Client: Here is the target, a glutaredoxin from Rhodobacter: MRVELYRTRNCTEGQQVALWLWRAGVPHGDRDLSDPAVSADLRKRTRIGISPVVLVDGRAVWGTAREQIRRLRGLGIG

The starting design is this antibody Fv: VH: EVQLQQSGAELVRPGALVKLSCKASGFTIRGYEMHWVKQRPEQGLELIGWIFQANGKTIYDPKFQDKASITADTSSNTAYLQLSSLTSEDTAVYYCARLDDDEPQYWGQGTTLTVSS VL: DIKMTQSPSSMSASLGESVTITCKASRDINNALSWYQQKPWKSPKTLIYYTNKLEDGVPSRFSGSGSGQDYSLTISSLESDDTATYYCLQQYGKRDTFGSGTKLELK

Predicted starting complex, target first:
């Protein structure tokens, strides 16, 4: 499974998701939504413009950090 | 209902080895960080280490690197703490805990270990 | 390793008052800090995780704040049941670190 994290760097929810991915040893991308090209790409793929968002094989997971991590566990990631 | 049930109190002699257990119910330990915490009488909490069995990761505080061995058995849903070469400094209460920040956290009831000559 | 400096080591306060306990990390821990309550002869209980998120079943008079290296637990409207020792824990690095604890007694 391919995991890509999209977030702004000062987003506390995004920091929590990033920390979990790192501690759990999950390989992932970490894309900065403050880059207009990154933000535009996410909106084009998903219609989502919030931080944080995780894409798992292109499918979007969003919500609070706790909600996103629970969904990632449910997909067998981690 | 999530519960962490720890093994009973131990009274052992210096130089011995002891293995403490922590049986989880209400969740599968494989996908969580299972922590072990030491508390000496009238002292604070000290991390021993933790295990995240899903990726084979075990982390120890340097103070316990040569003292402690943390393992887990997914089939019995039980985490273990082994302590070797016991001394009076190992007399303490030992807690297991699930301290992941993405799920409710839980603590076991503690196991009292007394090392007496 | 990340060192945690918790203060004060002990304090007394009156019913209905507010108190604040602090933890300072030796480096930025990116909000990865939790607060625990331990009553005599009992296991610790989680109050706050990830700086300011209240654990289920914990009264809202407990609150957490902070960022970077500096974090606080505030207990408002103190009740006699709040007599306990309080600990912080950082989980930013591989190896977690507890603060040394704060004993709180009600007058």
């Amino acid at each position: 499974m391919r995991v890509e994290l999209y977030r702004t760097r000062n987003c506390t929810e995004g920091q929590q998701v990033a920390l979990w991915l790192w501690r759990a040893g999950v390989p992932h991308g970490d894309r900065d939504l403050s880059d207009p090209a990154v933000s535009a790409d996410l909106r084009k793929r998903t219609r989502i413009g919030i931080s944080p968002v995780v894409l798992v094989d292109g499918r979007a997971v969003w919500g609070t950090a706790r909600e996103q991590i629970r969904r990632l566990r449910g997909l067998g990631i981690g | 209902e999530v519960q962490l049930q720890q093994s009973g109190a131990e009274l052992v002699r210096p130089g011995a080895l002891v293995k403490l257990s922590c049986k989880a119910s209400g969740f599968t330990i494989r996908g969580y960080e299972m922590h072990w915490v030491k508390q000496r009488p009238e002292q604070g909490l000290e991390l021993i280490g933790w295990i995240f069995q899903a990726n084979g990761k075990t982390i120890y505080d340097p103070k316990f690197q040569d003292k402690a061995s943390i393992t887990a058995d997914t089939s019995s849903n039980t985490a273990y703490l082994q302590l070797s070469s016991l001394t009076s400094e190992d007399t303490a209460v030992y807690y297991c805990a699930r301290l992941d920040d993405d799920e409710p956290q839980y603590w076991g009831q503690g196991t009292t270990l007394t090392v007496s000559s | 390793d990340i060192k945690m400096t918790q203060s004060p080591s002990s304090m007394s306060a009156s019913l209905g008052e507010s108190v604040t306990i602090t933890c300072k990390a030796s480096r930025d821990i990116n909000n990865a800090l939790s607060w625990y309550q331990q009553k005599p002869w009992k296991s610790p209980k989680t109050l706050i995780y990830y700086t300011n998120k209240l654990e289920d079943g914990v009264p809202s008079r407990f609150s957490g704040s902070g960022s970077g290296q500096d974090y606080s637990l505030t207990i408002s409207s103190l009740e006699s049941d709040d007599t306990a020792t309080y600990y912080c824990l950082q989980q930013y690095g591989k190896r977690d670190t507890f603060g040394s604890g704060t004993k709180l007694e009600l007058k």

How does it sit?

Consultant: It lies against a largely helical, arginine-rich surface. All structures and outcomes here are computational predictions, untested by experiment. Numbering is sequential along each chain; I label antibody residues heavy or light, and unlabelled residues are the target's.

Arg23 forms salt bridges with heavy Glu33 and light Asp96 and rests against heavy Trp50. In CDR-H3, heavy Asp100 and Asp102 pair with Arg73, and heavy Glu103 with Arg70. Light Tyr49 meets Arg66, while light Tyr50 and Lys53 reach Gln16. This is our initial reference, the design each mutant is built from and compared with until one improves on it.

Client: What does heavy D102E + light Y92S do?

Consultant: Predicted affinity is lower. Heavy Asp102 touches Ile69, bridges to Arg73 and hydrogen-bonds to Arg66 through its backbone; light Tyr92 only grazes the target. Glutamate keeps the charge but may be too long here. The mutant has no reliable pose, though, and either replacement could be responsible.

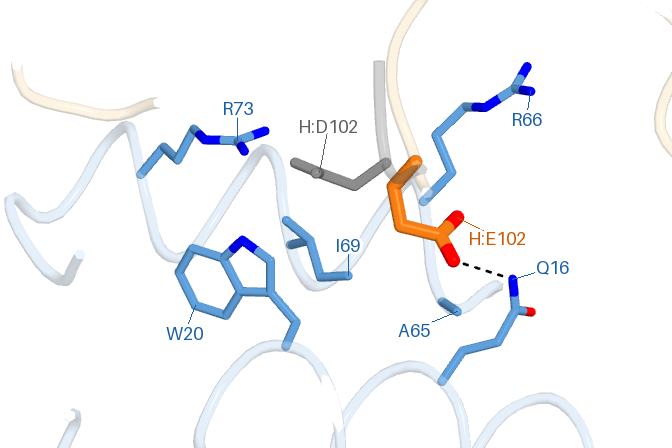
Heavy D102E near Ile69 and Arg73, with the old side chain gray, the new one orange and target residues blue. Dashes in these pictures mark polar contacts in a single prediction; a bond that most other predictions lack is treated as absent in the text.

Client: And light A32I?

Consultant: It is expected to hurt badly. Light Ala32, in CDR-L1, just brushes Leu19. A bulky, branched side chain may not fit there, although the mutant's placement is too uncertain to show that.

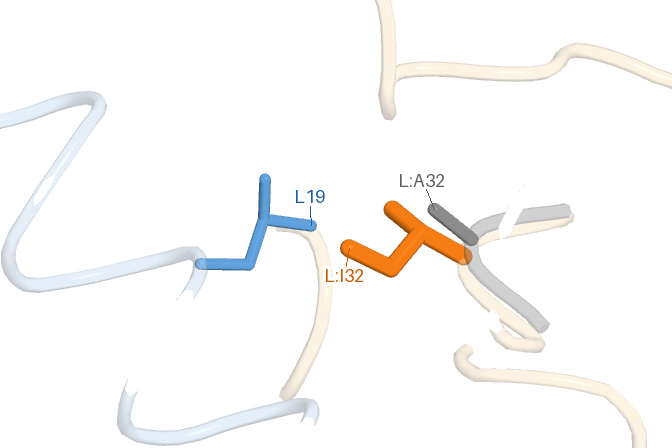
Light A32I beside Leu19, with the mutant laid onto the reference pose.

Client: How about heavy D100Y + light K53R?

Consultant: The pair is predicted to impair binding. Heavy Asp100 makes a salt bridge with Arg73, which tyrosine cannot do. Light Lys53 pairs with Glu13 and hydrogen-bonds to Gln16; arginine preserves its charge but changes its shape. The lost acid is a plausible cause, but no dependable pose emerges.

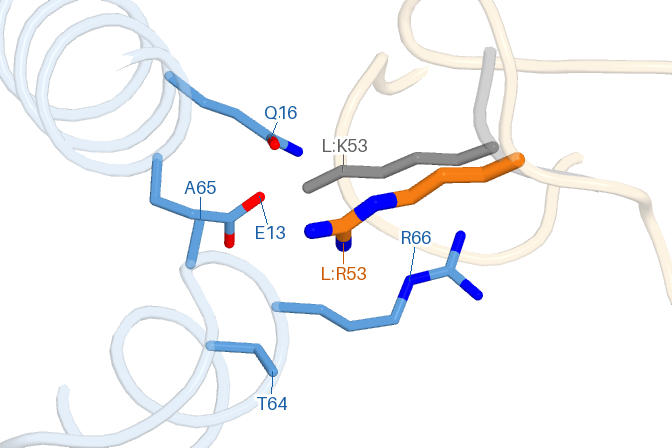
Light K53R near Glu13 and Gln16, with the mutant laid onto the reference pose.

Client: What happens with heavy Y32F + light Y50L?

Consultant: Predicted affinity is about the same. Heavy Phe32 lies against Arg73 as the tyrosine does, so the hydroxyl seems dispensable. Light Leu50 gives up the tyrosine's packing and hydrogen bond at Gln16 and leans on Arg66 instead. Gains and losses elsewhere appear to balance, and the reference stays.

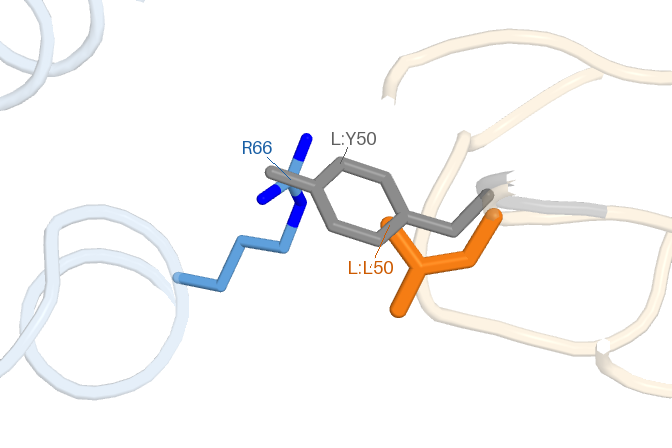
Light Y50L beside Arg66, with the old binder laid onto the new pose.

Client: And heavy F52T + heavy E103Q?

Consultant: This is expected to make little difference. In CDR-H2, the smaller heavy Thr52 loses the phenylalanine's contacts with Ala24 and Gly78. Neutral heavy Gln103 loses the Arg70 salt bridge, but its backbone bonds to Arg66, and heavy Asp102 now touches Trp20. Those gains may compensate.

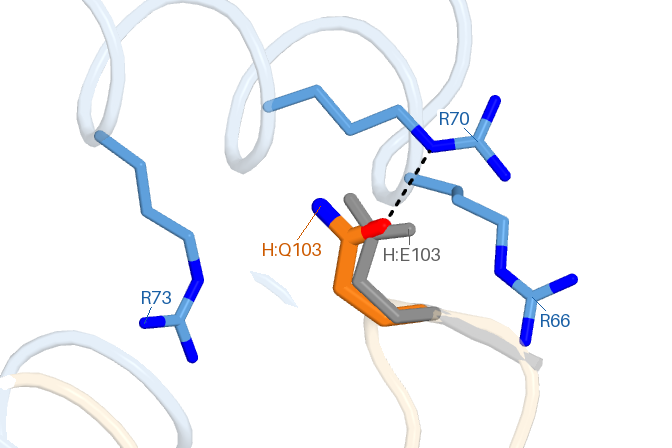
Heavy E103Q with Arg66, Arg70 and Arg73.

Client: What about heavy F52R?

Consultant: It is predicted to improve binding, and becomes the reference. Arginine keeps the contact with Ala24, presumably through its long aliphatic stem, but puts a positive charge near Arg73, so local contacts do not explain the gain. A subtle repositioning might: the heavy Asp101 backbone now bonds to Arg66 and light Tyr50 reaches Gln15, although heavy Lys57 and light Lys94 lose contacts.

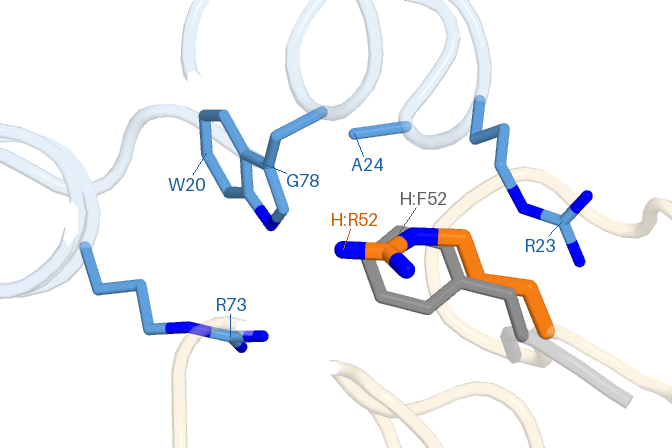
Heavy F52R with Ala24, Arg73 and Gly78.

Client: How does heavy D101E fare?

Consultant: Predicted affinity barely moves. Heavy Asp101 rests on Gln16 and makes backbone hydrogen bonds to Gln16 and Arg66, whereas glutamate only skims Gln16 and Leu19. Neither acid forms a salt bridge, which suggests the charge does little here.

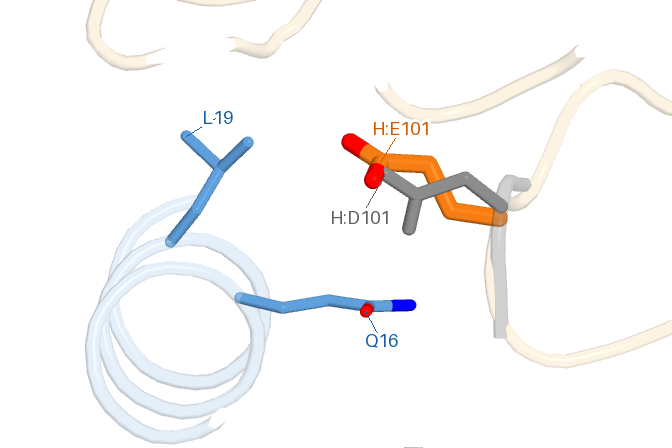
Heavy D101E beside Gln16 and Leu19.

Client: And light K94R?

Consultant: It is expected neither to help nor to hurt. In CDR-L3, arginine settles against Trp22, which the lysine now hardly reaches. That is a common way for arginine to meet an aromatic ring, but light Tyr50 loses Gln15, perhaps cancelling any benefit.

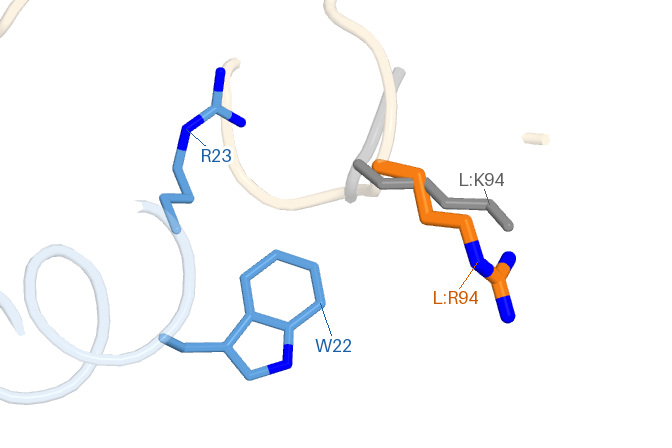
Light K94R beside Trp22 and Arg23.

Client: What comes of heavy N55L + light Q91M?

Consultant: Together they are predicted to impair binding. Heavy Leu55 touches Ala24 but cannot make the asparagine's hydrogen bond to its backbone. Light Met91 retains the glutamine's main-chain bond to Arg23, while heavy Trp50 slips off that arginine. The lost polar contact may matter, but the replacements cannot be separated.

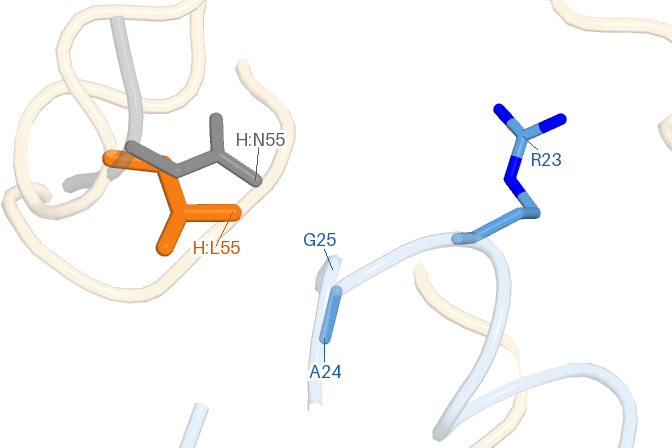
Heavy N55L near Arg23, Ala24 and Gly25.

Client: And heavy E33Y?

Consultant: Predicted affinity is much lower. In CDR-H1, tyrosine trades the salt bridge with Arg23 for a hydrogen bond to its backbone. Heavy Trp50 also loses Arg23, and heavy Asn55 and Asp102 lose their bonds to Ala24 and Arg66. The glutamate probably both offsets the arginine's charge and leaves room for its neighbours to engage.

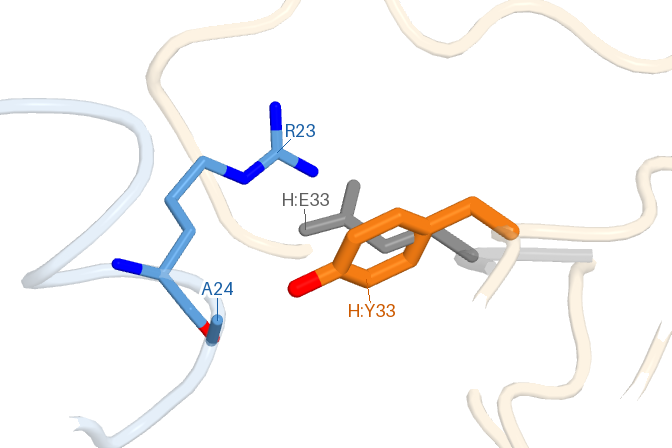
Heavy E33Y beside Arg23 and Ala24.

Client: What about heavy D101E + light N31T?

Consultant: Binding is predicted to be essentially unchanged. Heavy Glu101 keeps the backbone bond to Arg66 but loses the Gln16 contacts. At light 31, both asparagine and threonine make only glancing contact around Thr12. Neither replacement is kept.

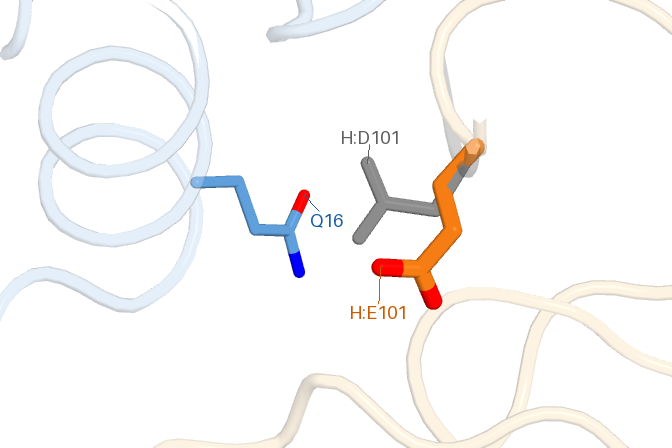
Heavy D101E beside Gln16.

Client: And heavy D101F + heavy D102S?

Consultant: Predicted affinity is higher, making this the new reference. Where the aspartate packs only against Gln16, heavy Phe101 also covers Leu19 and Trp20, still bonding to Arg66 through its backbone. Heavy Ser102 keeps Ile69, adds Trp20 and swaps the Arg73 salt bridge for a hydrogen bond.

Light Asn31 gains a bond to Gln15, while light Tyr49, Tyr50 and Lys53 lose hydrogen bonds. Covering a hydrophobic patch probably outweighs these losses, though the credit belongs to the pair.

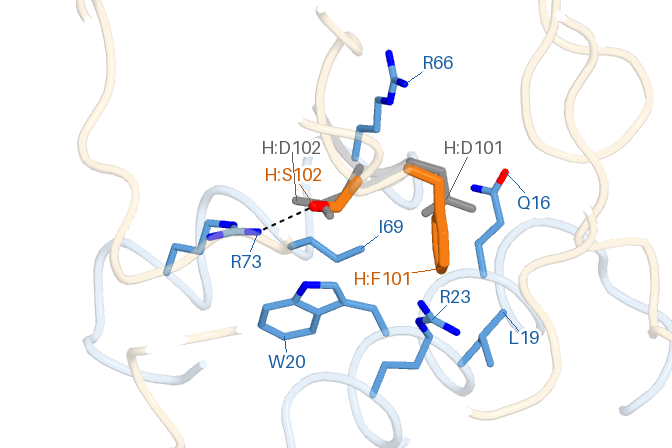
Heavy D101F + heavy D102S with Gln16, Leu19, Trp20, Ile69 and Arg73.

Client: How about heavy S102D + light N30L?

Consultant: This is expected to hurt. The restored heavy Asp102 touches Gln16 and Ile69, but loses Trp20 and no longer bonds to Arg73. Light Leu30 stays against Gln15 without the asparagine's hydrogen bond, and the bond from light Asn31 goes too, as do two heavy-chain backbone bonds to Arg66. Serine may suit the space beside heavy Phe101 better, or the Gln15 bonds may be what counts.

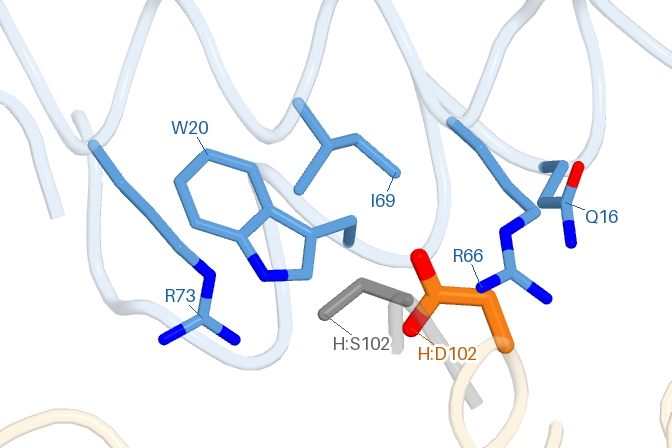
Heavy S102D with Gln16, Trp20, Ile69 and Arg73.

Client: What does heavy F101R + light K53E do?

Consultant: It is predicted to impair binding severely. Heavy Arg101 retains Leu19 but loses Gln16 and Trp20, and brings its charge close to Arg23. Light Glu53 turns the salt bridge with Glu13 into a meeting of two acids. Both create likely repulsions, and their shares are unknown.

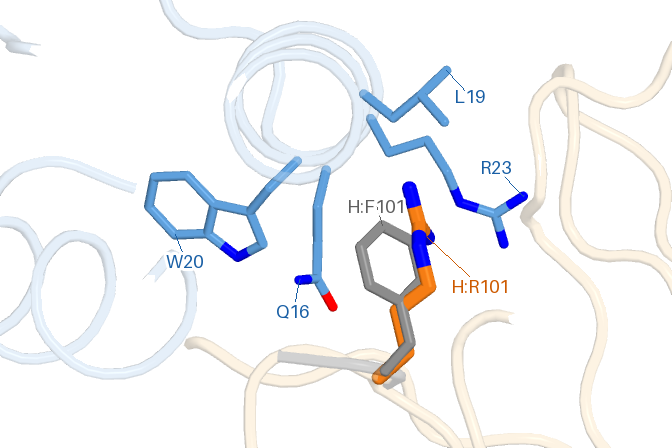
Heavy F101R with Gln16, Leu19, Trp20 and Arg23.

Client: And heavy K57E + light N52S?

Consultant: The pair is expected to help, and is carried forward as the reference. Contacts do not account for it: heavy 57 only grazes Arg23 as either lysine or glutamate, and light 52 has no lasting contact either way. A charge reversal near such a basic surface could help at a distance, but that is an inference.

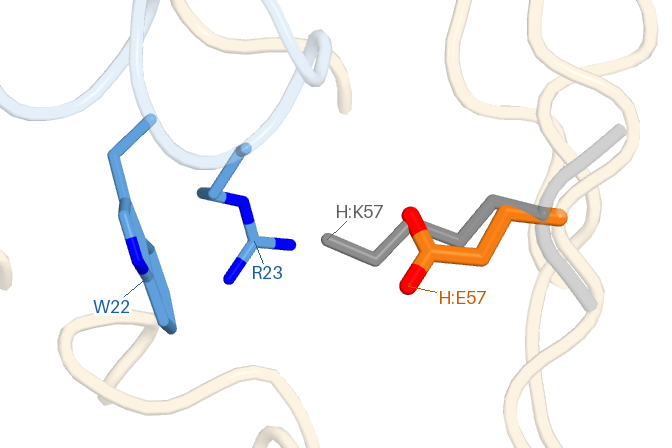
Heavy K57E near Trp22 and Arg23.

Client: What about light K53I + light Y92H?

Consultant: Predicted affinity is lower. Light Ile53 cannot pair with Glu13 and loses touch with the target, while light His92 drops the tyrosine's faint contacts with Leu19 and Trp22. Heavy Ser102 also shifts from Trp20 and Ile69 to Gln16. The missing salt bridge is a reasonable suspect, though it is not isolated.

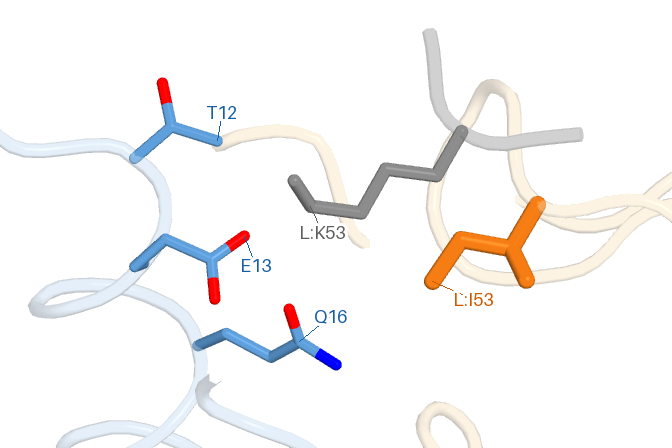
Light K53I near Thr12, Glu13 and Gln16.

Client: Which design comes out best overall?

Consultant: The one carrying heavy F52R + D101F + D102S + K57E and light N52S. Its predicted affinity is far higher than the starting design's, and its interface is modelled with confidence.

Its sequence is: VH: EVQLQQSGAELVRPGALVKLSCKASGFTIRGYEMHWVKQRPEQGLELIGWIRQANGETIYDPKFQDKASITADTSSNTAYLQLSSLTSEDTAVYYCARLDFSEPQYWGQGTTLTVSS VL: DIKMTQSPSSMSASLGESVTITCKASRDINNALSWYQQKPWKSPKTLIYYTSKLEDGVPSRFSGSGSGQDYSLTISSLESDDTATYYCLQQYGKRDTFGSGTKLELK

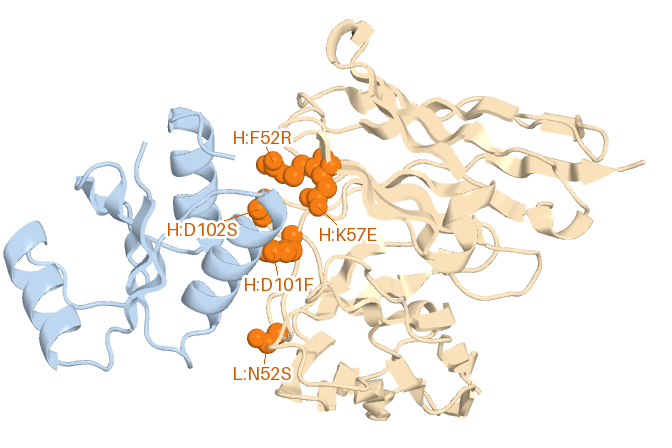
The final complex, with the target pale blue, the binder pale orange and side chains that differ from the start as orange spheres.

Client: So what does this target want from a binder?

Consultant: The predictions favor acids placed directly against its arginines. Heavy Glu33 is the clearest case, holding Arg23 alongside light Asp96 and heavy Trp50. Heavy Asp100 pairs with Arg73, and heavy Glu103 with Arg70, although that bridge seems more negotiable.

Between these charges, Leu19, Trp20 and Ile69 appear to suit an aromatic at heavy 101 beside a small, neutral residue at heavy 102. Around the edge, the predictions favor arginine at heavy 52, a small side chain at light 32 and, on evidence from paired replacements, lysine at light 53 for Glu13, asparagines at light 30 and heavy 55 for Gln15 and the Ala24 backbone, and glutamate at heavy 57.

They argue against bulk at light 32, giving up the acid at heavy 33, and facing Arg23 or Glu13 with a like charge.